Side-chain chemistry at a minibinder interface with Rad50

This site on the DNA repair protein Rad50 from Aliarcobacter sets a cluster of acidic side chains beside a stretch of methionines, phenylalanines and isoleucines. A binder has to cover the nonpolar surface while leaving the neighbouring carboxylates either paired or in water.

The target sequence, possibly a single domain of the protein: MITIQMKLKDIIEKIMIPKSKAFLNELDEMIKNHSSSEDDLEAKKDMEYFLEELQTILKAIDNNQINDKEAEEIYEKINFMLEMHENIHLDN

The starting design, a 68-residue minibinder: MRPPETEAEFREQLRESLGDPSAAYRVARAARDFPNPEELAREAVDYALEAGDPELAERMSWAHIPLL

In silico complex, binder last:
Amino acid sequence: MITIQMKLKDIIEKIMIPKSKAFLNELDEMIKNHSSSEDDLEAKKDMEYFLEELQTILKAIDNNQINDKEAEEIYEKINFMLEMHENIHLDN
Amino acid sequence: MRPPETEAEFREQLRESLGDPSAAYRVARAARDFPNPEELAREAVDYALEAGDPELAERMSWAHIPLL
Repeated sequence: MITIQMKLKDIIEKIMIPKSKAFLNELDEMIKNHSSSEDDLEAKKDMEYFLEELQTILKAIDNNQINDKEAEEIYEKINFMLEMHENIHLDN
Repeated sequence: MRPPETEAEFREQLRESLGDPSAAYRVARAARDFPNPEELAREAVDYALEAGDPELAERMSWAHIPLL
């Protein structure tokens, strides 16, 4: 049986973390090449914070500290974000 | 640049930020300060897509983190 906690952990580990790290790498390349702006540095801070929050959620799932309702709410927020990304990558 | 105080200012600043991905991220990030941040974040992404700039839309979509 697949629980909502298991679905949430799966989407975080297999989709959201890899995508977030890819964007972070892109920002790091801009900073490394001295082609970044103050706004890009703020984006990097945002992404680092987001990755820390994702790790915190994974730990809470592993420790049985997230109930079904909480897990569903987080899952919906992550799906909302992924839905925006999918629409961007549709053939236009 | 001053953060927008109204939805009308938010939309105006989005229009002015087209062609500047870094400024667009900053403007889209301002959605967090409104009572309806998810709606404004999606609106910003959709605006960039309607303008034919999917790279800008992707940059704006990341401004929507951390609404967790």

All structures and binding effects described here were computed, and none was measured. Each mutant was made from the baseline, the best design at that point, and compared with it.

1. S61A ranked better and became the baseline. In binder helix 4, Ser61 had hydrogen-bonded to target His85. Alanine kept the nonpolar contact with that ring, while binder Glu58 gained hydrogen bonds to target His85 and His89. Removing the hydroxyl may have freed His85 for another partner.

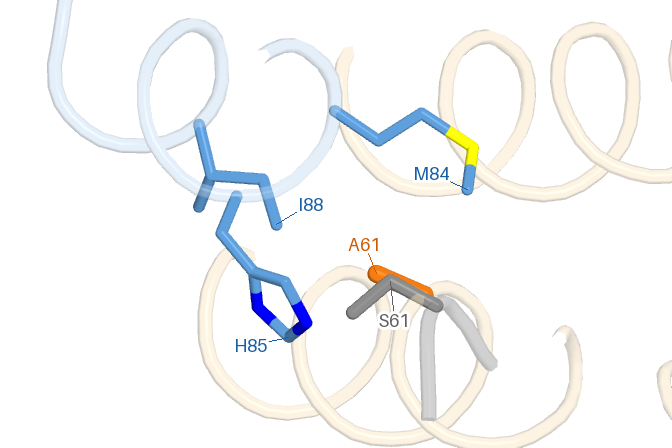
S61A near target Met84, His85 and Ile88, with the old side chain gray, the new one orange and target residues blue. Here and below, any dashes link polar atoms that lie close in one sampled model; the text follows the consensus of the predictions, so the two can differ.

2. A57V left the ranking about the same and was not kept. Both alanine and valine at this helix 4 position rested against target Ile88, but binder Leu49 and Glu58 lost contact with it in the mutant. The extra bulk seems to have merely redistributed the packing.

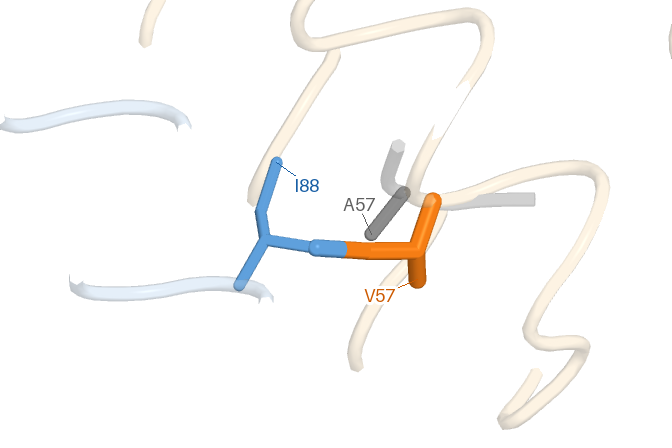
A57V beside target Ile88.

3. For L49F+R59L the predicted effect was negative, and the baseline stood. In helix 3, phenylalanine met target Ile88 as leucine had. In helix 4, Leu59 still touched target Phe23 but could not replace the arginine's salt bridge to target Asp40. That loss is a plausible cause, although neither substitution was tested alone.

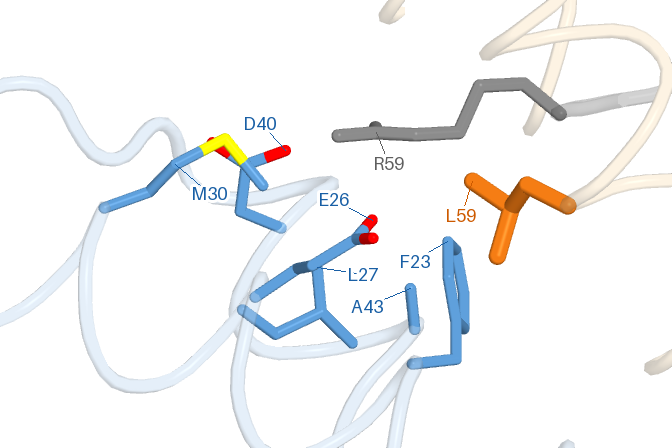
R59L with target Phe23, Glu26 and Asp40.

4. E58R+L67A ranked better, and both were carried forward. Binder Arg58 exchanged the glutamate's hydrogen bonds to target His85 and His89 for a salt bridge to target Glu26, putting a positive charge by an acidic surface. In the binder's terminal loop, Ala67 preserved the backbone hydrogen bond to target Lys77, which needs no particular side chain. This mutant could not apportion the credit.

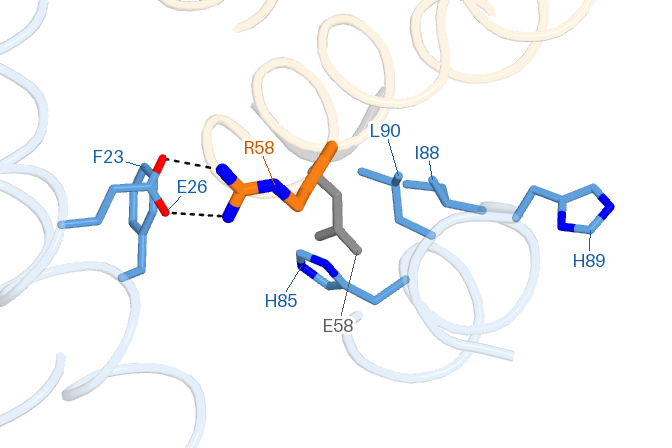
E58R among target Glu26, His85, Ile88 and His89.

5. R58S+R59K made little difference to the ranking and was set aside. Binder Ser58 only grazed target His85 and Ile88, and the bridge to Glu26 disappeared. Binder Lys59 paired with target Asp40 and also Asp39, which binder Arg26 released. Either the Glu26 bridge was dispensable or other changes offset its loss.

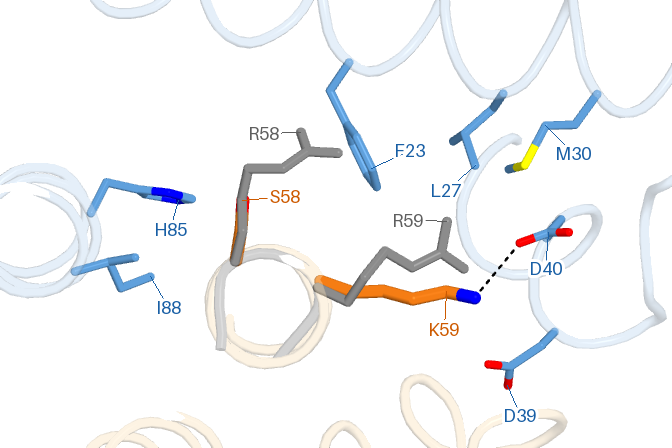
R58S+R59K with target Asp39, Asp40, His85 and Ile88.

6. E38Y ranked worse and was dropped. In binder helix 3, tyrosine lay against target Phe80, as glutamate had. An aromatic neighbour would ordinarily suit phenylalanine, and new contacts appeared elsewhere, so the contacts did not explain the result.

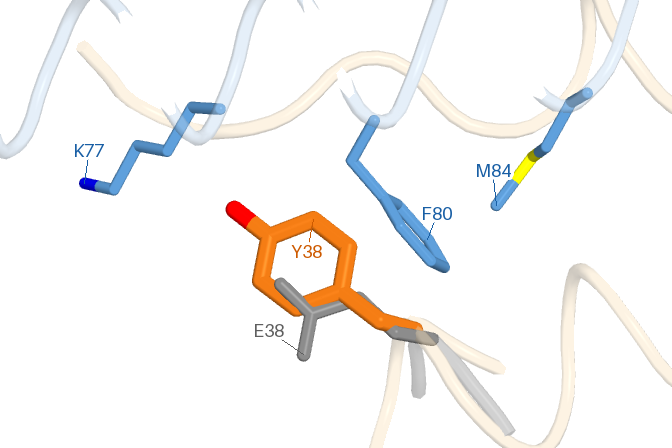
E38Y near target Lys77, Phe80 and Met84.

7. With E55R the predicted effect was neutral, so the baseline stayed. Glu55, in binder helix 4, had touched target Leu90 and sat near the like charge of target Glu26. Arginine removed that apparent repulsion but scarcely reached Leu90, and the two effects may have cancelled.

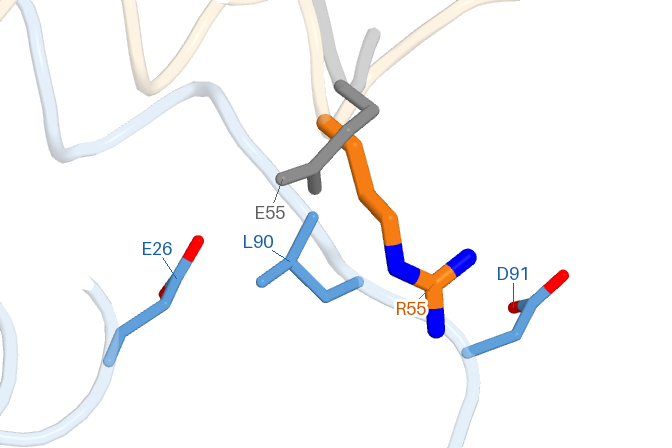
E55R with target Glu26, Leu90 and Asp91.

8. R32H+I65K ranked level with the baseline and was not adopted. In binder helix 2, His32 gave up the arginine's salt bridge to target Asp46 and found no lasting partner. In the loop, Lys65 kept the isoleucine's contacts with target Asp46 and Phe50, and its long chain also reached Met47 and Met81. Broader packing may have balanced the lost charge pairing.

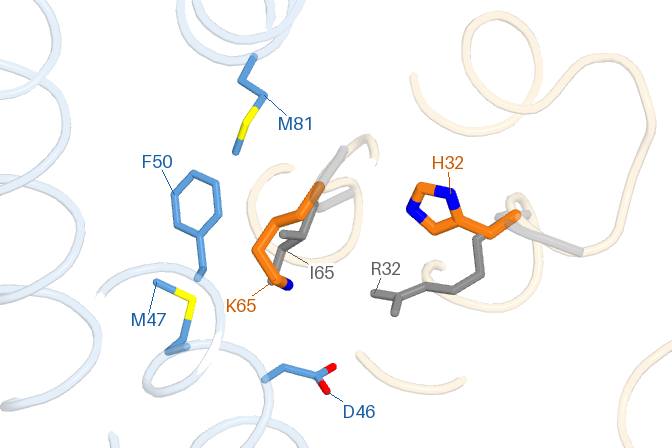
R32H+I65K with target Asp46, Met47, Phe50 and Met81.

9. R42D+P54F had a negative predicted effect and was discarded. Asp42, in binder helix 3, still touched target Phe80, whereas Phe54, in helix 4, lost the proline's contact with target Leu90 and only brushed Ile88. Adding a carboxylate near an acidic target could have hurt, as could replacing the rigid proline; the two were not separated.

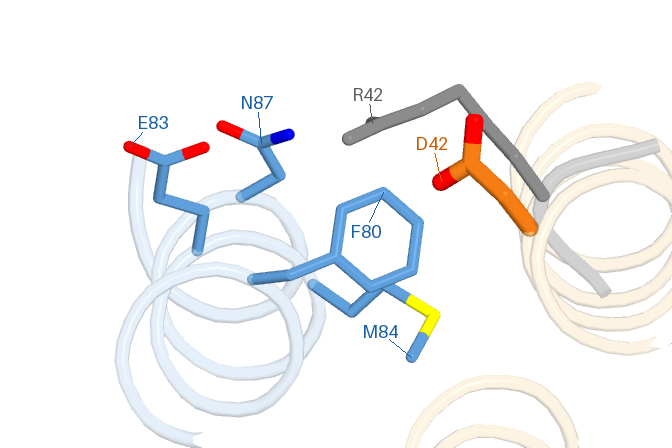
R42D near target Phe80, Glu83, Met84 and Asn87.

10. R59K alone ranked about the same and was not retained. Lysine made the same salt bridge to target Asp40 as arginine, suggesting that this binder position accepted either form of positive charge.

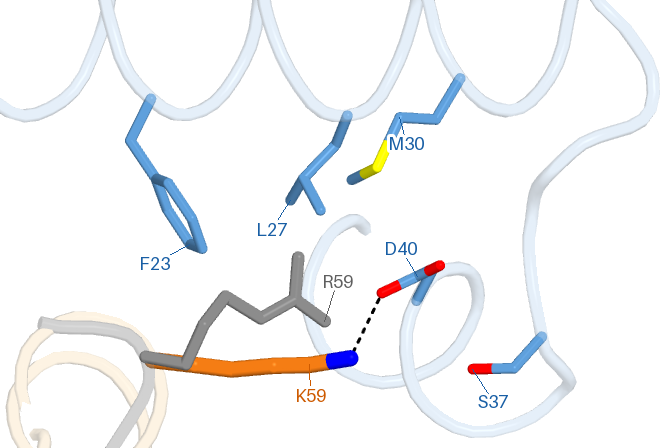
R59K with target Phe23, Ser37 and Asp40.

11. For Y25W+R59K the predicted effect was positive, and the pair entered the baseline. Tyr25, in binder helix 2, had touched target Ala43 and hydrogen-bonded to Asp46. Tryptophan lost that bond but spread across target Asp39, Glu42 and Ala43, while binder Lys59 kept the Asp40 bridge. Since R59K alone had been neutral, the gain probably came from the indole, whose broad face can cover the carbon atoms of acidic residues.

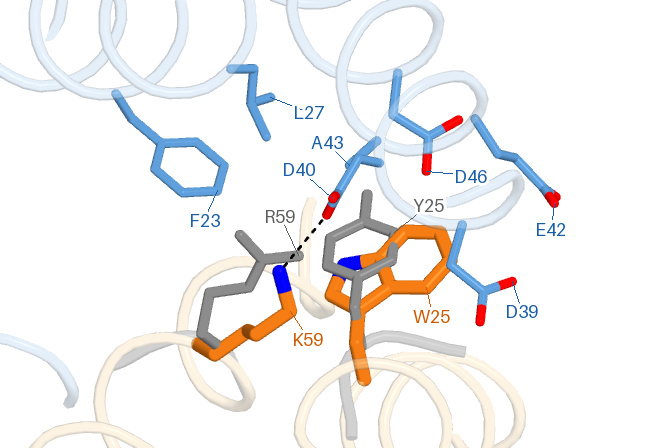
Y25W+R59K with target Asp39, Asp40, Glu42, Ala43 and Asp46.

12. A67L ranked far worse and was rejected. Leucine kept the backbone hydrogen bond to target Lys77 and added no contact of its own. Elsewhere, binder Ser22, Arg42 and Leu68 drew away from target Asp39, Met84 and Glu53, respectively. The larger residue may have shifted the binder, though its local contacts did not explain so large a drop.

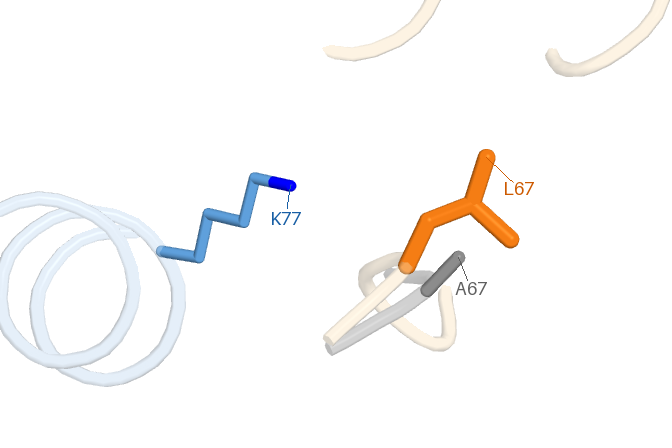
A67L beside target Lys77.

13. E55R, now on the baseline containing Trp25 and Lys59, ranked better and was kept. Arginine again only skimmed target Leu90, where glutamate had made firmer contact, and binder Arg42 and Ile65 lost contacts with target Met84 and Asp46, respectively. Nothing in these contacts explained the gain. A more positive binder may suit this acidic target, but the earlier neutral result suggested that any benefit depended on the surrounding sequence.

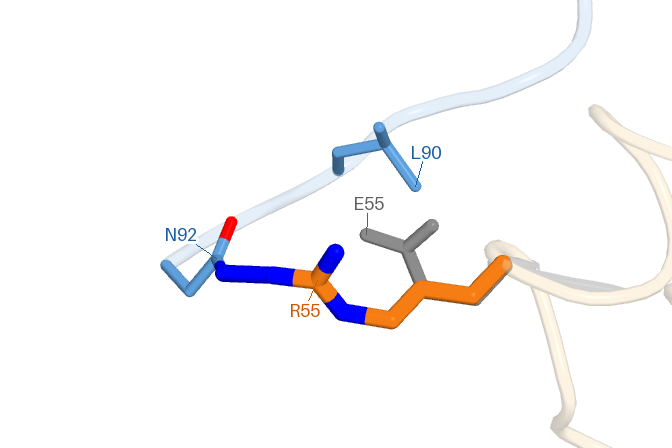
E55R with target Leu90 and Asn92.

14. The predicted effect of R58E+A67L was strongly negative, and neither was kept. Binder Glu58 hydrogen-bonded to target His85 and touched Phe23, but lost the arginine's bridge to Glu26 and its contacts with Ile88 and Leu90. Binder Leu67 settled among target Phe50, Ile57, Lys77 and Ile78, its backbone hydrogen bond switching from Lys77 to Glu53. The added nonpolar contact evidently did not compensate for the other changes.

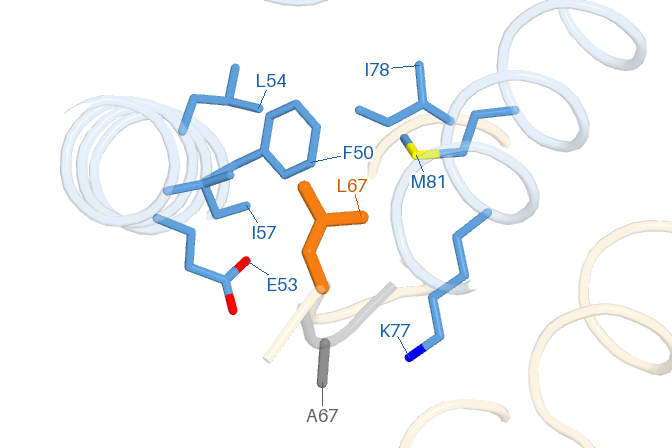
A67L among target Phe50, Glu53, Ile57, Lys77 and Ile78.

15. R58E by itself ranked worse, so arginine stayed. Glutamate hydrogen-bonded to target His85 and still met Ile88, but the Glu26 bridge and Leu90 contact were gone. Because serine had been tolerated here alongside R59K, the penalty may have come as much from a negative charge near target Glu26 as from losing the bridge.

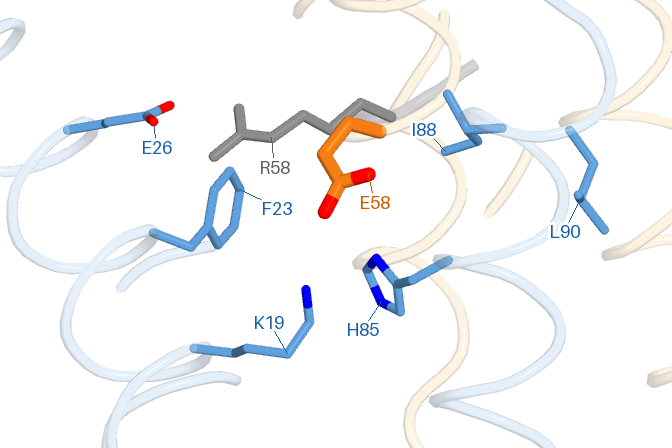
R58E with target Glu26, His85, Ile88 and Leu90.

16. A67L by itself ranked worse on this baseline too, and alanine remained. Leucine again lodged among target Phe50, Ile57, Lys77 and Ile78, with its backbone bonded to Glu53. Meanwhile binder His64 left target Phe80, and binder Ser22 left target Ser37 and Asp39. Every return to leucine had disturbed Ser22, suggesting that bulk in the loop altered how the whole binder sat.

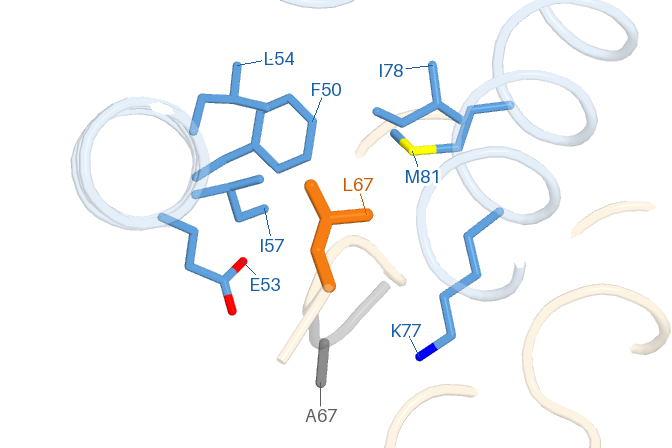
A67L near target Phe50, Glu53, Ile57, Lys77 and Ile78.

17. W25Y+R58E ranked far worse and was abandoned. Binder Tyr25 touched only target Ala43, giving up Asp39 and Glu42, and binder Glu58 retained only target Ile88. The drop exceeded that of R58E alone, pointing to an added cost from the smaller ring.

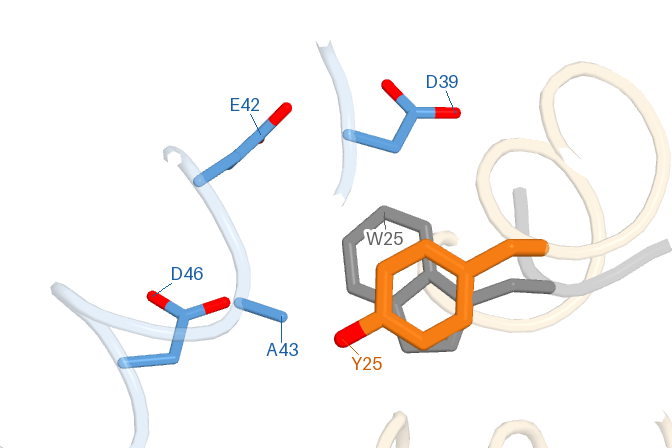
W25Y with target Asp39, Glu42, Ala43 and Asp46.

18. On its own, W25Y had a strongly negative predicted effect, and tryptophan stayed. This time tyrosine reached target Asp39, Glu42, Ala43 and Asp46, with a hydrogen bond to Asp46 and a backbone one to Asp39, although binder Ser22 lost its bond to target Ser37. These contacts did not readily explain the drop. The indole may have buried more surface, and exposed hydrogen bonds often gain little over bonds to water.

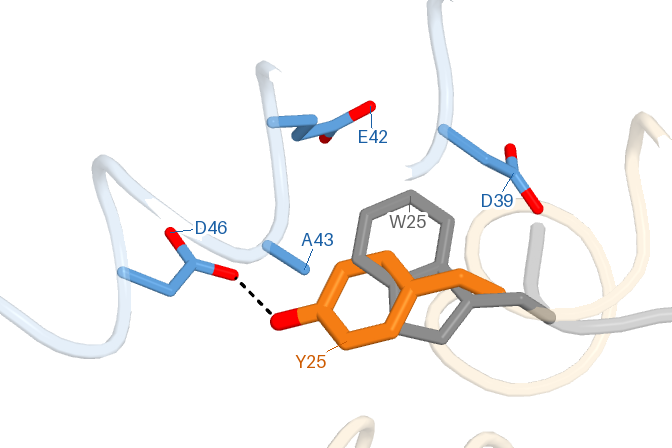
W25Y beside target Asp39, Glu42, Ala43 and Asp46.

19. E12R+W25Y ranked far worse, leaving the baseline unchanged. Position 12, in binder helix 1, made no persistent target contact with either side chain. Tyr25 repeated its contacts from the previous mutant, and binder Ser22 lost target Ser37 and Asp39. The outcome resembled that of W25Y alone, so the charge reversal offered no evident rescue.

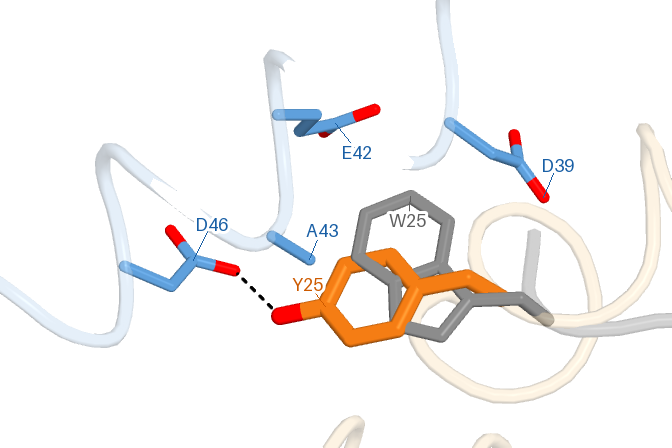
W25Y near target Asp39, Glu42, Ala43 and Asp46.

The best design was mutant 13, carrying Y25W+E55R+E58R+R59K+S61A+L67A. It ranked far better than the starting design, and its interface was predicted with confidence.

Its sequence: MRPPETEAEFREQLRESLGDPSAAWRVARAARDFPNPEELAREAVDYALEAGDPRLARKMAWAHIPAL

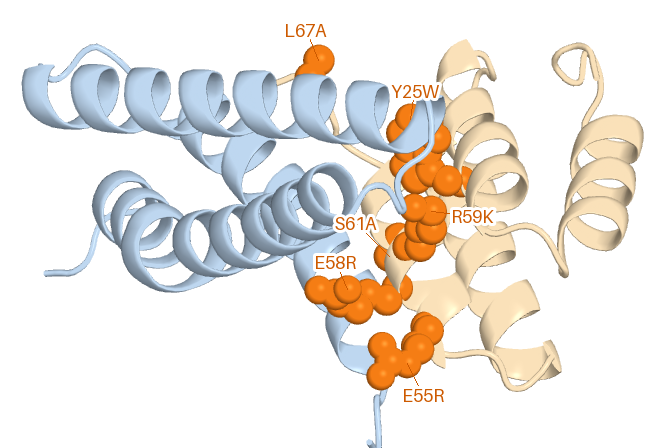
The final complex, with the target pale blue, the binder pale orange and the side chains that differ from the start as orange spheres.

Over the acidic part of this target, the predictions favored a broad aromatic ring surrounded by positive charges. Tryptophan at binder position 25, lying across target Asp39, Glu42 and Ala43, was the clearest preference. Arginine at binder position 58 paired with target Glu26 and outranked glutamate, while either lysine or arginine at 59 served target Asp40. Arginine at 55 helped in only one of two backgrounds. Binder Arg26, Arg29 and Arg32 supplied the remaining modelled salt bridges, to target Asp39, Glu42 and Asp46.

The nonpolar part of the modelled interface rested on binder Trp62 against target Met16, Phe23, Met47 and His85; binder Val45, Leu49 and Ala57 around target Ile88; and binder residues 64 to 68 along target Phe50, Ile57, Lys77, Phe80 and Met84. Most of these binder positions were never varied alone. Within that framework, the predictions favored alanine over serine at 61 and over leucine at 67. They disfavored tyrosine at 25 or 38, glutamate at 58, and the pairs L49F+R59L and R42D+P54F, each of which removed a positive charge. Extra bulk or an extra hydrogen bond was not in itself a reliable route to better predicted binding.